# A minibinder against a 4Fe-4S ferredoxin-type domain

The target is a 4Fe-4S ferredoxin-type domain-containing protein.

Target sequence: MAIIITDECINCGACEPECPNTAIYEGGVEWSYEEGTEVEGDFQLHNGKTANAGLMNEPVSDDFYFIVSDKCTECVGFHEEPQCAAVCPVDCCLPDPEHVETEATLLQKKAIMHPSEE

Starting binder sequence: PSRAEIERLVREFRRESERDMREASRTMRELILLAKMGSPSDKELVYETIAAYLVRNGRDARDRRKLRRLIA

Here is the predicted structure of the unmutated complex.
Amino acid sequence: MAIIITDECINCGACEPECPNTAIYEGGVEWSYEEGTEVEGDFQLHNGKTANAGLMNEPVSDDFYFIVSDKCTECVGFHEEPQCAAVCPVDCCLPDPEHVETEATLLQKKAIMHPSEE
Amino acid sequence: PSRAEIERLVREFRRESERDMREASRTMRELILLAKMGSPSDKELVYETIAAYLVRNGRDARDRRKLRRLIA
């Protein structure tokens, strides 16, 4: 299950540096797959969709920090629990019911983004 | 929660928020938890401390209103 930031976010910024995949962005900031990862050029996501690593995408939220679900591994393979949730002072980093994913899928996402860490 | 402990954490937060956001966030979380159980004056001190940080970082009144509601 990917993590989502709710509208309870107070924009403190604490969660952003804790993400091993650079999946967390300030509201209004464009994002890319290549930031914080090893993907380059055209590549396939875990679901088979083709994406481009360097393409800048529209922000998911304009008003508060957001998590790019395709870059979120829930810290599986890095930590015992999602670090963004662990540090959030208002507990607004919660499981996203729209992105329920198995551990196998989460590890596949990690392997796609960080192949050298096998 | 004692007022002295809240005041100590306020000083720690102010120091940490200039250098190390990971530590500042942990201190912020503790301050919020203590304020929820604290007197109105404890709640105001914690609110003012964190709100000042939010203002310094360019956050608008909506974030301060969320904070006020959370501490109440």

All structures and effects described here are computational predictions, and none has been confirmed by experiment.

## Helix 4 beside target E8 and V90

For the first candidate, L70->H, the predicted binding affinity improves. On binder helix 4, leucine touches only target V90. Histidine keeps that contact, lies against target E8 and hydrogen-bonds to its backbone, suggesting that this site rewards a side chain with both a packing surface and a polar group. This candidate becomes the running best.

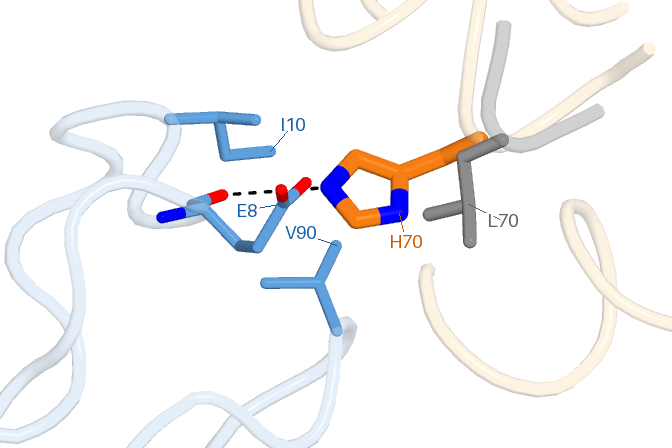
L70->H near target E8, I10 and V90, with the old side chain gray, the new one orange and target residues blue. The close-ups each come from a single predicted structure, whose polar contacts are dashed; the text goes by what most predictions agree on, which may be fewer bonds.

The H70->I variant is predicted to engage the target less strongly than the running best. Like leucine, isoleucine reaches target V90 but misses E8, which supports the idea that a purely nonpolar side chain serves only part of this site. H70 stays.

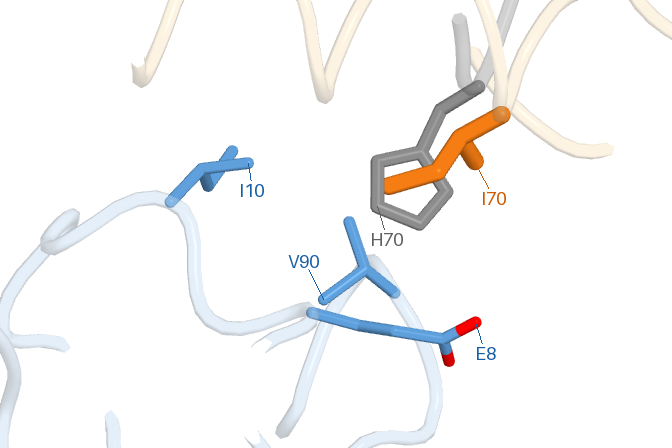
H70->I beside target E8, I10 and V90.

For R59->E with H70->I, computed binding is lower. R59, in a binder loop, forms a salt bridge with target E26 and hydrogen-bonds to target Y65 and the N11 backbone. Glutamate makes no lasting contact and may be repelled by E26. Since I70 again gives up target E8 and is unfavorable alone, the cost of E59 is uncertain. Neither is kept.

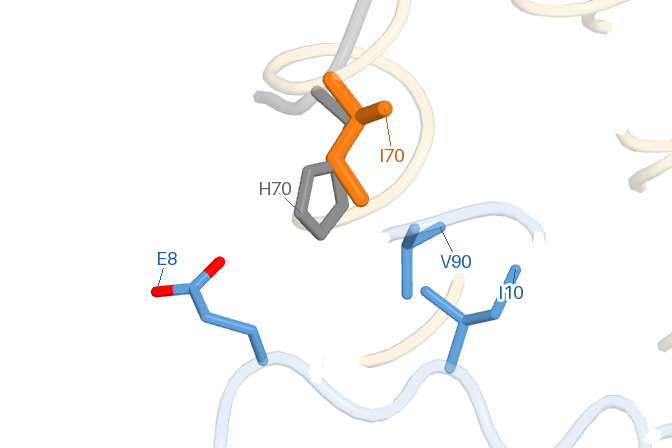
H70->I with target E8, I10 and V90.

## Helix 2 along target A14 and the V87 region

For the candidate with S25->A and R26->F, the predicted affinity improves. Binder S25 hydrogen-bonds to the target V87 backbone, whereas alanine only grazes target A14, V87 and P89. Next door, R26 has no stable partner, while phenylalanine rests against V87. Covering that nonpolar side chain plausibly outweighs the lost hydrogen bond, although neither substitution is tested alone. Both are carried forward.

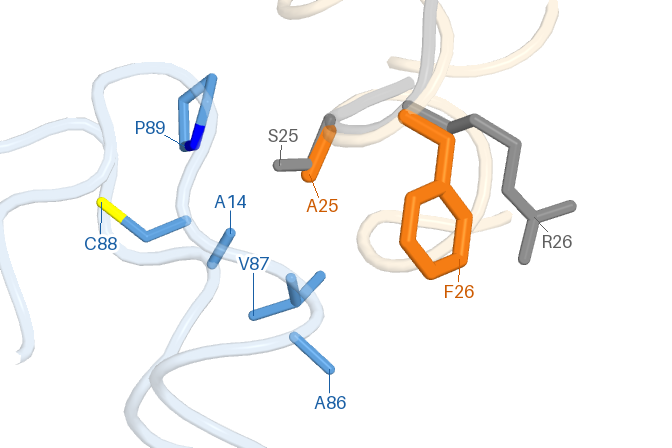
S25->A and R26->F facing target A14, A86, V87, C88 and P89.

The M21->W variant is expected to bind far less strongly than the running best. Tryptophan retains methionine's contact with target A14 and adds target C12, but binder H70 loses its hold on target E8. The rigid, bulky ring may disturb how the binder sits, so that a local gain costs contacts elsewhere. M21 stays.

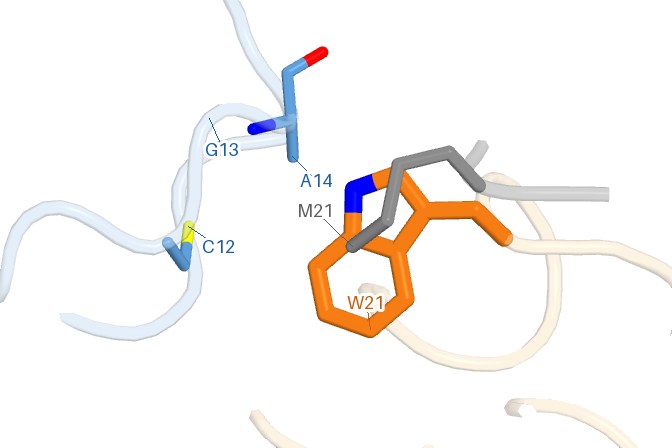
M21->W beside target C12, G13 and A14.

For R29->E with R62->Q, modelled binding is much lower. Binder R29 hydrogen-bonds to the backbone of target A86 and C88, lies along P89 and pairs with D91, and glutamate preserves only the P89 contact. Glutamine at binder position 62 forfeits a salt bridge to target D63, and H70 again leaves target E8. Removing positive charge opposite an acidic surface is the likely problem, and both arginines stay.

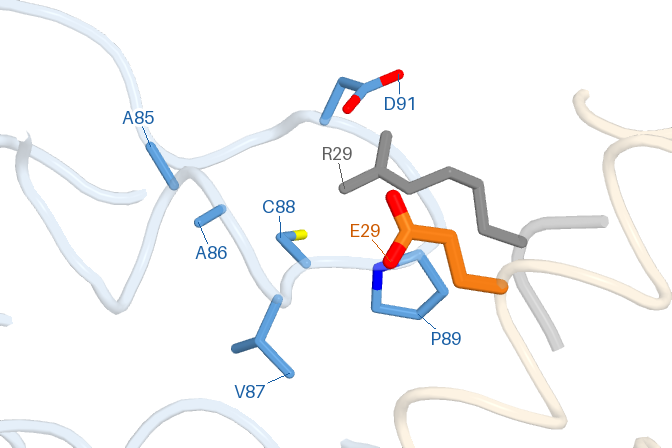
R29->E among target A86, C88, P89 and D91.

## The binder's loop and helices around target I10, N11 and E18

For the candidate with R22->L and R59->H, the predicted affinity declines. L22 still touches target E18 but cannot reproduce arginine's salt bridge to it or hydrogen bond to target Q83. H59 touches target N11 and bonds to the I10 backbone, but lacks the links to E26 and Y65. Either lost charge pair could account for the decline, and neither substitution is kept.

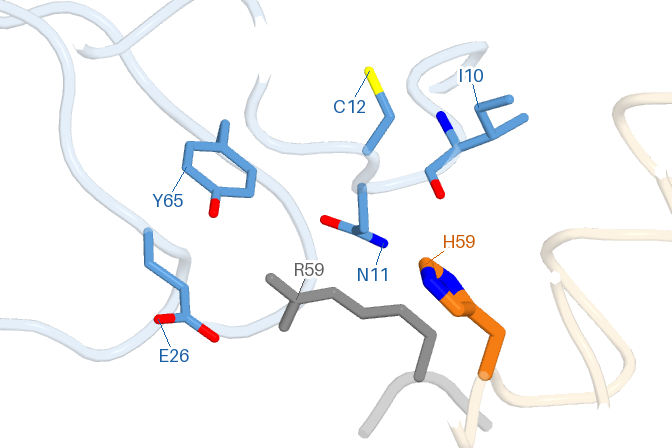
R59->H near target I10, N11, E26 and Y65.

The variant with A25->V and R59->N is predicted to engage the target less strongly than the running best. Valine fits more closely against target A14 and P89, although binder M21 loses A14. Asparagine bonds to the backbone of target I10 and N11 but gives up E26 and Y65. Backbone bonds may be a poor replacement for arginine's reach and charge. The pair is set aside.

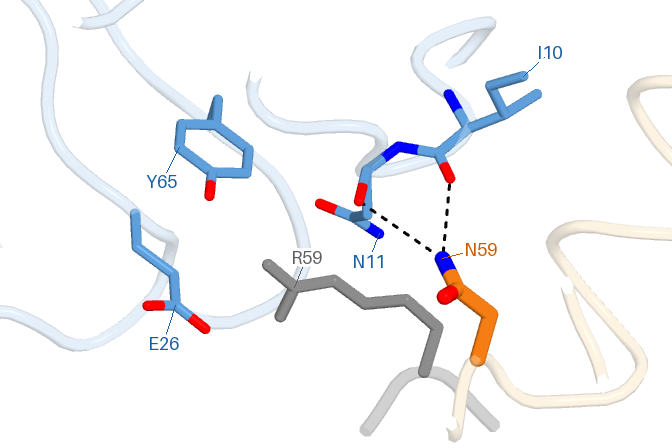
R59->N near target I10, N11, E26 and Y65.

For Y53->I with D63->Q, computed binding is steady. Isoleucine on helix 3 loses tyrosine's packing and backbone hydrogen bond at target C12. Binder D63 touches target I10 and hydrogen-bonds to N11, whereas glutamine only skims the surface. New contacts, including binder L54 with target I10, may compensate, or the old ones may be worth little. The running best is unchanged.

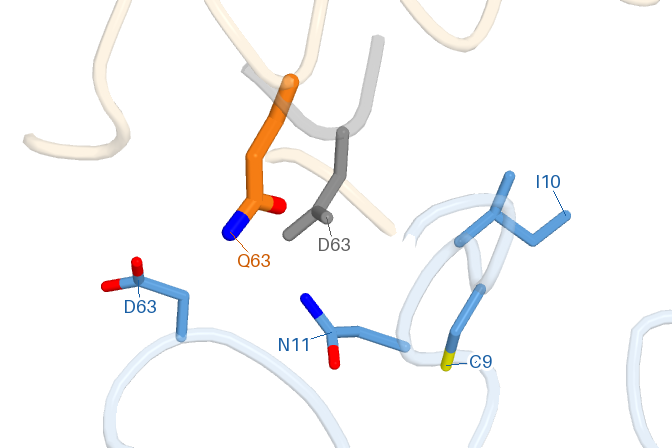
Binder D63->Q beside target C9, I10, N11 and the target's own D63.

For the L54->Y variant, the predicted affinity declines. Leucine lightly brushes target I10 and C12, while tyrosine presses against I10 and bonds to its backbone. Binder D63 loses its own contact with I10, but the contacts do not clearly explain the result. L54 stays.

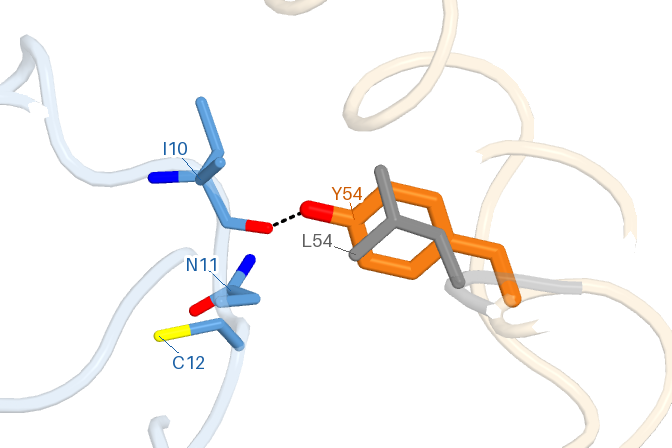
L54->Y facing target I10, N11 and C12.

## The acidic rim and the target loop around P89

The candidate with R22->Y and H70->K is expected to bind less strongly than the running best. Y22 lies against target E18 and V87 without arginine's salt bridge or bond to Q83. K70 pairs with the charge of target E8 and bonds to the V90 backbone in place of the E8 backbone. A new salt bridge thus need not bring a net gain, and both substitutions are dropped.

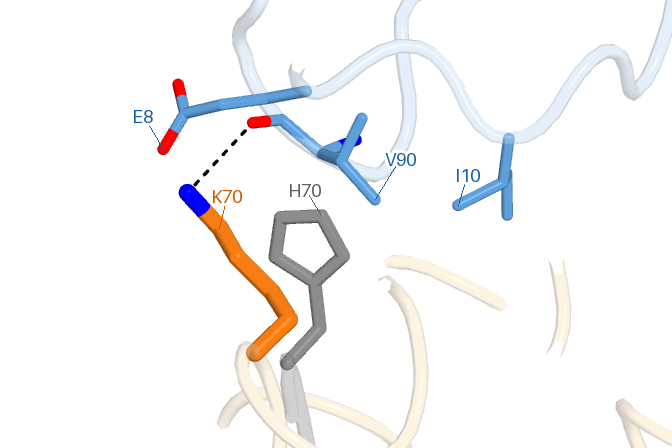
H70->K beside target E8, I10 and V90.

For R29->Y with Y53->K, predicted binding is much lower. The substitutions remove the arginine that holds target A86, C88 and D91 and the ring that covers target C12. This candidate cannot be placed reliably on the target, so its new contacts are unknown. It is not kept.

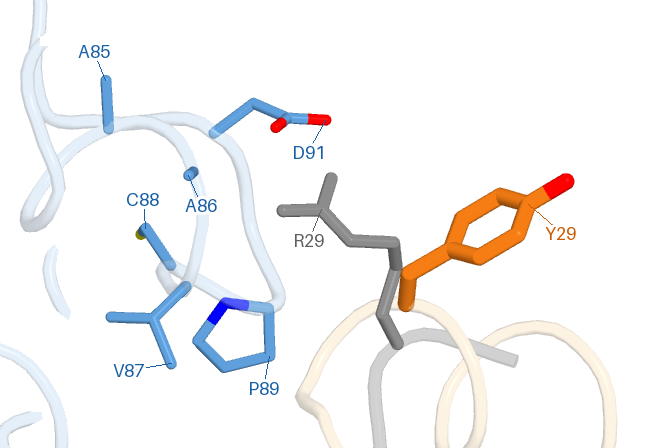
R29->Y, with the variant laid onto the earlier design's pose, near target A86, C88, P89 and D91.

For the variant with R29->L and R59->I, the modelled affinity declines. L29 retains only the contact with target P89, and I59 finds no lasting partner. Nonpolar side chains cannot replace the salt bridges to target D91 and E26 or the accompanying hydrogen bonds, which probably explains the loss. Both arginines remain.

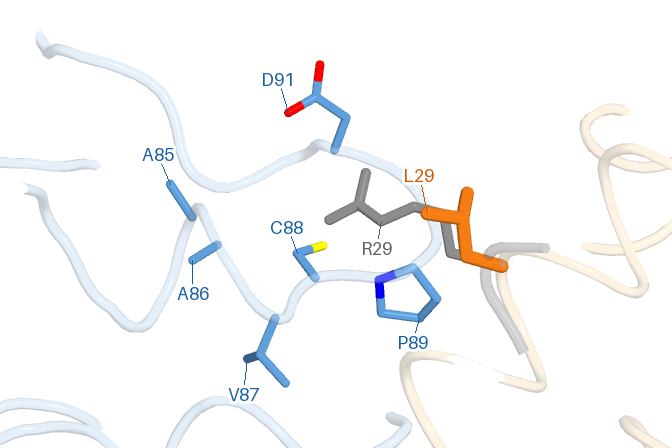
R29->L among target A86, C88, P89 and D91.

## Across the face from target I10 to E18

The candidate with R22->A and D63->A is predicted to engage the target more strongly than the running best. A22 gives up target E18 and Q83, while A63 keeps target I10 but loses N11. The binder shifts: its R29 now meets target A14 and pairs with E18, and its I32 reaches P89, while M21, F26 and M28 leave their former partners. The gain could come from this new seating or from removing an aspartate near an acidic target. Both substitutions are carried forward.

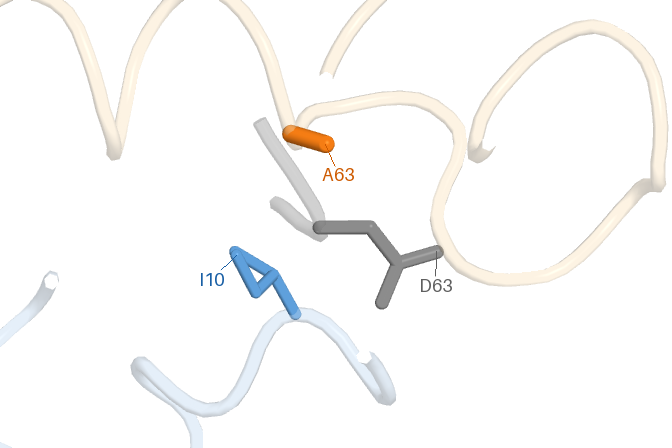
Binder D63->A beside target I10, with the old binder laid onto the new pose.

For L33->K with L54->Y, computed binding is much lower. In the shifted pose, binder L33 covers target V87 and L54 covers target I10 and C12. Lysine makes no stable contact, tyrosine offers only a hydrogen bond to the I10 backbone, and the binder moves back toward its earlier contacts. The shifted seating may depend on these nonpolar side chains, and both leucines stay.

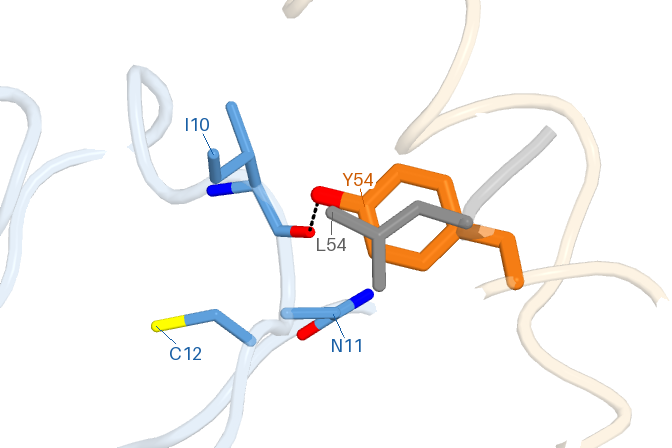
L54->Y near target I10, N11 and C12.

For the variant with A22->R and Y53->F, the predicted affinity improves. R22 regains target E18 and Q83, and F53 rests on target C12, which tyrosine no longer holds in the running best. The pose shifts again, returning binder M21, F26 and M28 to target A14, V87 and P89. Both substitutions are kept. The new running best differs from the last one containing R22 only by D63->A and Y53->F, suggesting that less polar side chains suit the target's I10 to C12 stretch at one or both positions.

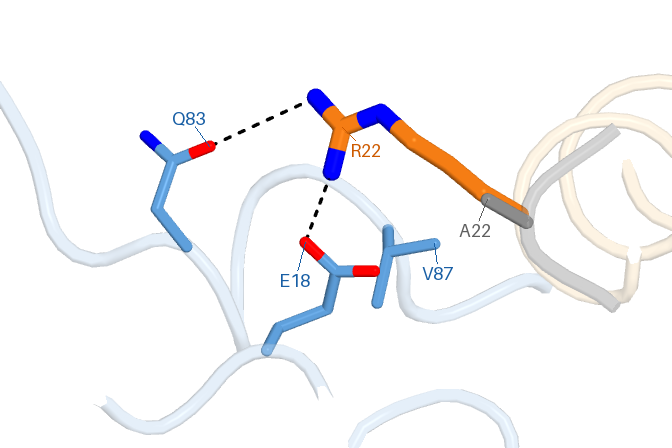
A22->R near target E18, Q83 and V87, with the old binder laid onto the new pose.

## The binder's loop and helix 4 along target D7 to N11

The candidate with R59->W and K66->S is expected to bind less strongly than the running best. Tryptophan trades the network with target N11, E26 and Y65 for a bond to the I10 backbone. Serine bonds to the backbone of target E8 where lysine uses D7, and binder R62 loses its salt bridge to target D63. Poorer charge complementarity is a plausible cause, and neither substitution is kept.

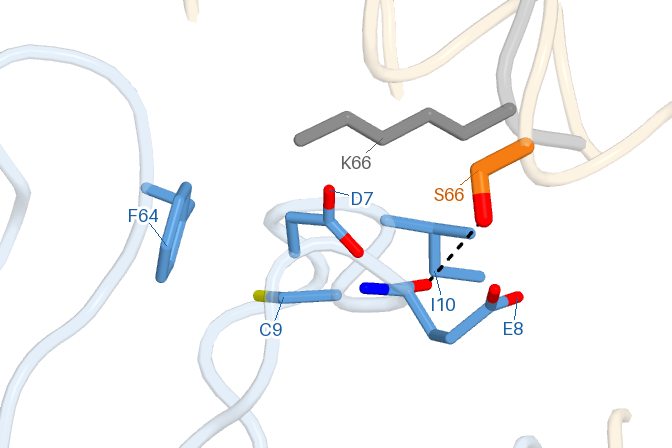
K66->S beside target D7, E8, C9, I10 and F64.

For A63->D with H70->R, modelled binding is much lower. Aspartate recovers its contacts with target I10 and N11, while arginine leaves target E8 for the V90 backbone and a salt bridge with D91. The returning negative charge and the loss of E8 may both matter, though the contacts hardly explain so large a drop. A63 and H70 stay.

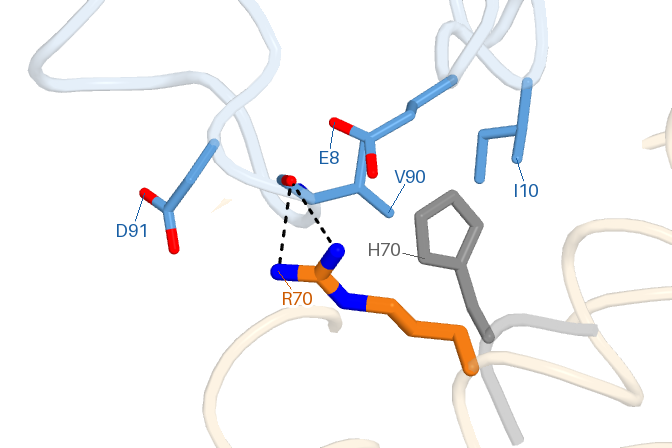
H70->R among target E8, I10, V90 and D91.

For the variant with I32->L and R59->F, the predicted affinity declines sharply. Leucine sits more firmly against target P89 than isoleucine does, but phenylalanine keeps none of arginine's contacts with target N11, E26 and Y65. That loss is the likelier cause, although the two effects cannot be separated. Neither substitution is kept.

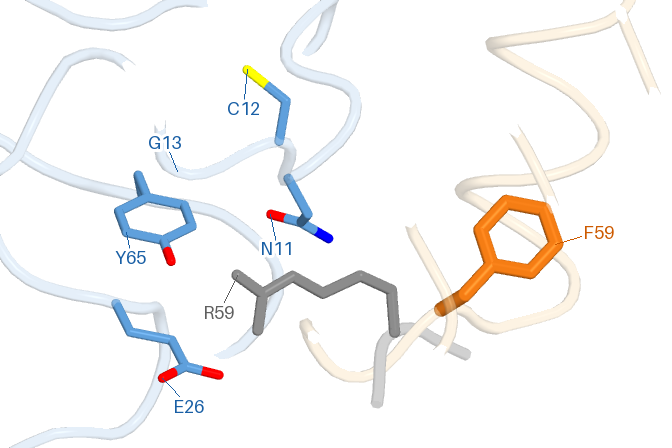
R59->F near target N11, C12, E26 and Y65.

## The interface as a whole

The overall best is the candidate produced by A22->R and Y53->F. It differs from the start by S25->A, R26->F, Y53->F, D63->A and L70->H, and its predicted binding is far stronger.

Final binder sequence: PSRAEIERLVREFRRESERDMREAAFTMRELILLAKMGSPSDKELVYETIAAFLVRNGRDARARRKLRRHIA

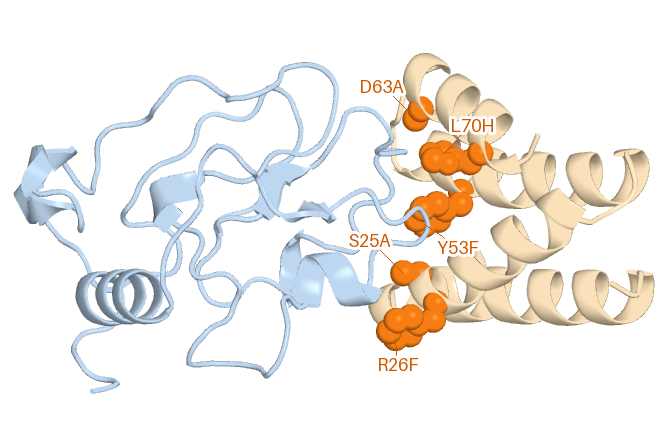
The final complex, with the target pale blue, the binder pale orange and side chains that differ from the start as orange spheres.

The predictions favor a binder that covers the target's exposed nonpolar residues with side chains of fitting size: M21 on target A14, F26 on V87, M28 on C12 and P89, F53 on C12 and L67 on I10. Small alanines serve at binder positions 25 and 63. At position 70, histidine is favored over leucine or isoleucine, apparently because it reaches both target V90 and the E8 backbone.

Around these contacts, the predictions favor long, positive side chains. Binder R29 pairs with target D91 and R59 with target E26, each also bonding to the target backbone. Every candidate replacing either fares worse, though always with a second substitution present. Binder R62 pairs with target D63, K66 holds the target D7 backbone, and R22 pairs with target E18, although a shifted pose can do without R22.

The predictions disfavor bulky rings such as tryptophan at binder position 21 and tyrosine at 54, along with combinations that add acidic residues at the interface or trade away the charge and hydrogen bonds of R29 or R59.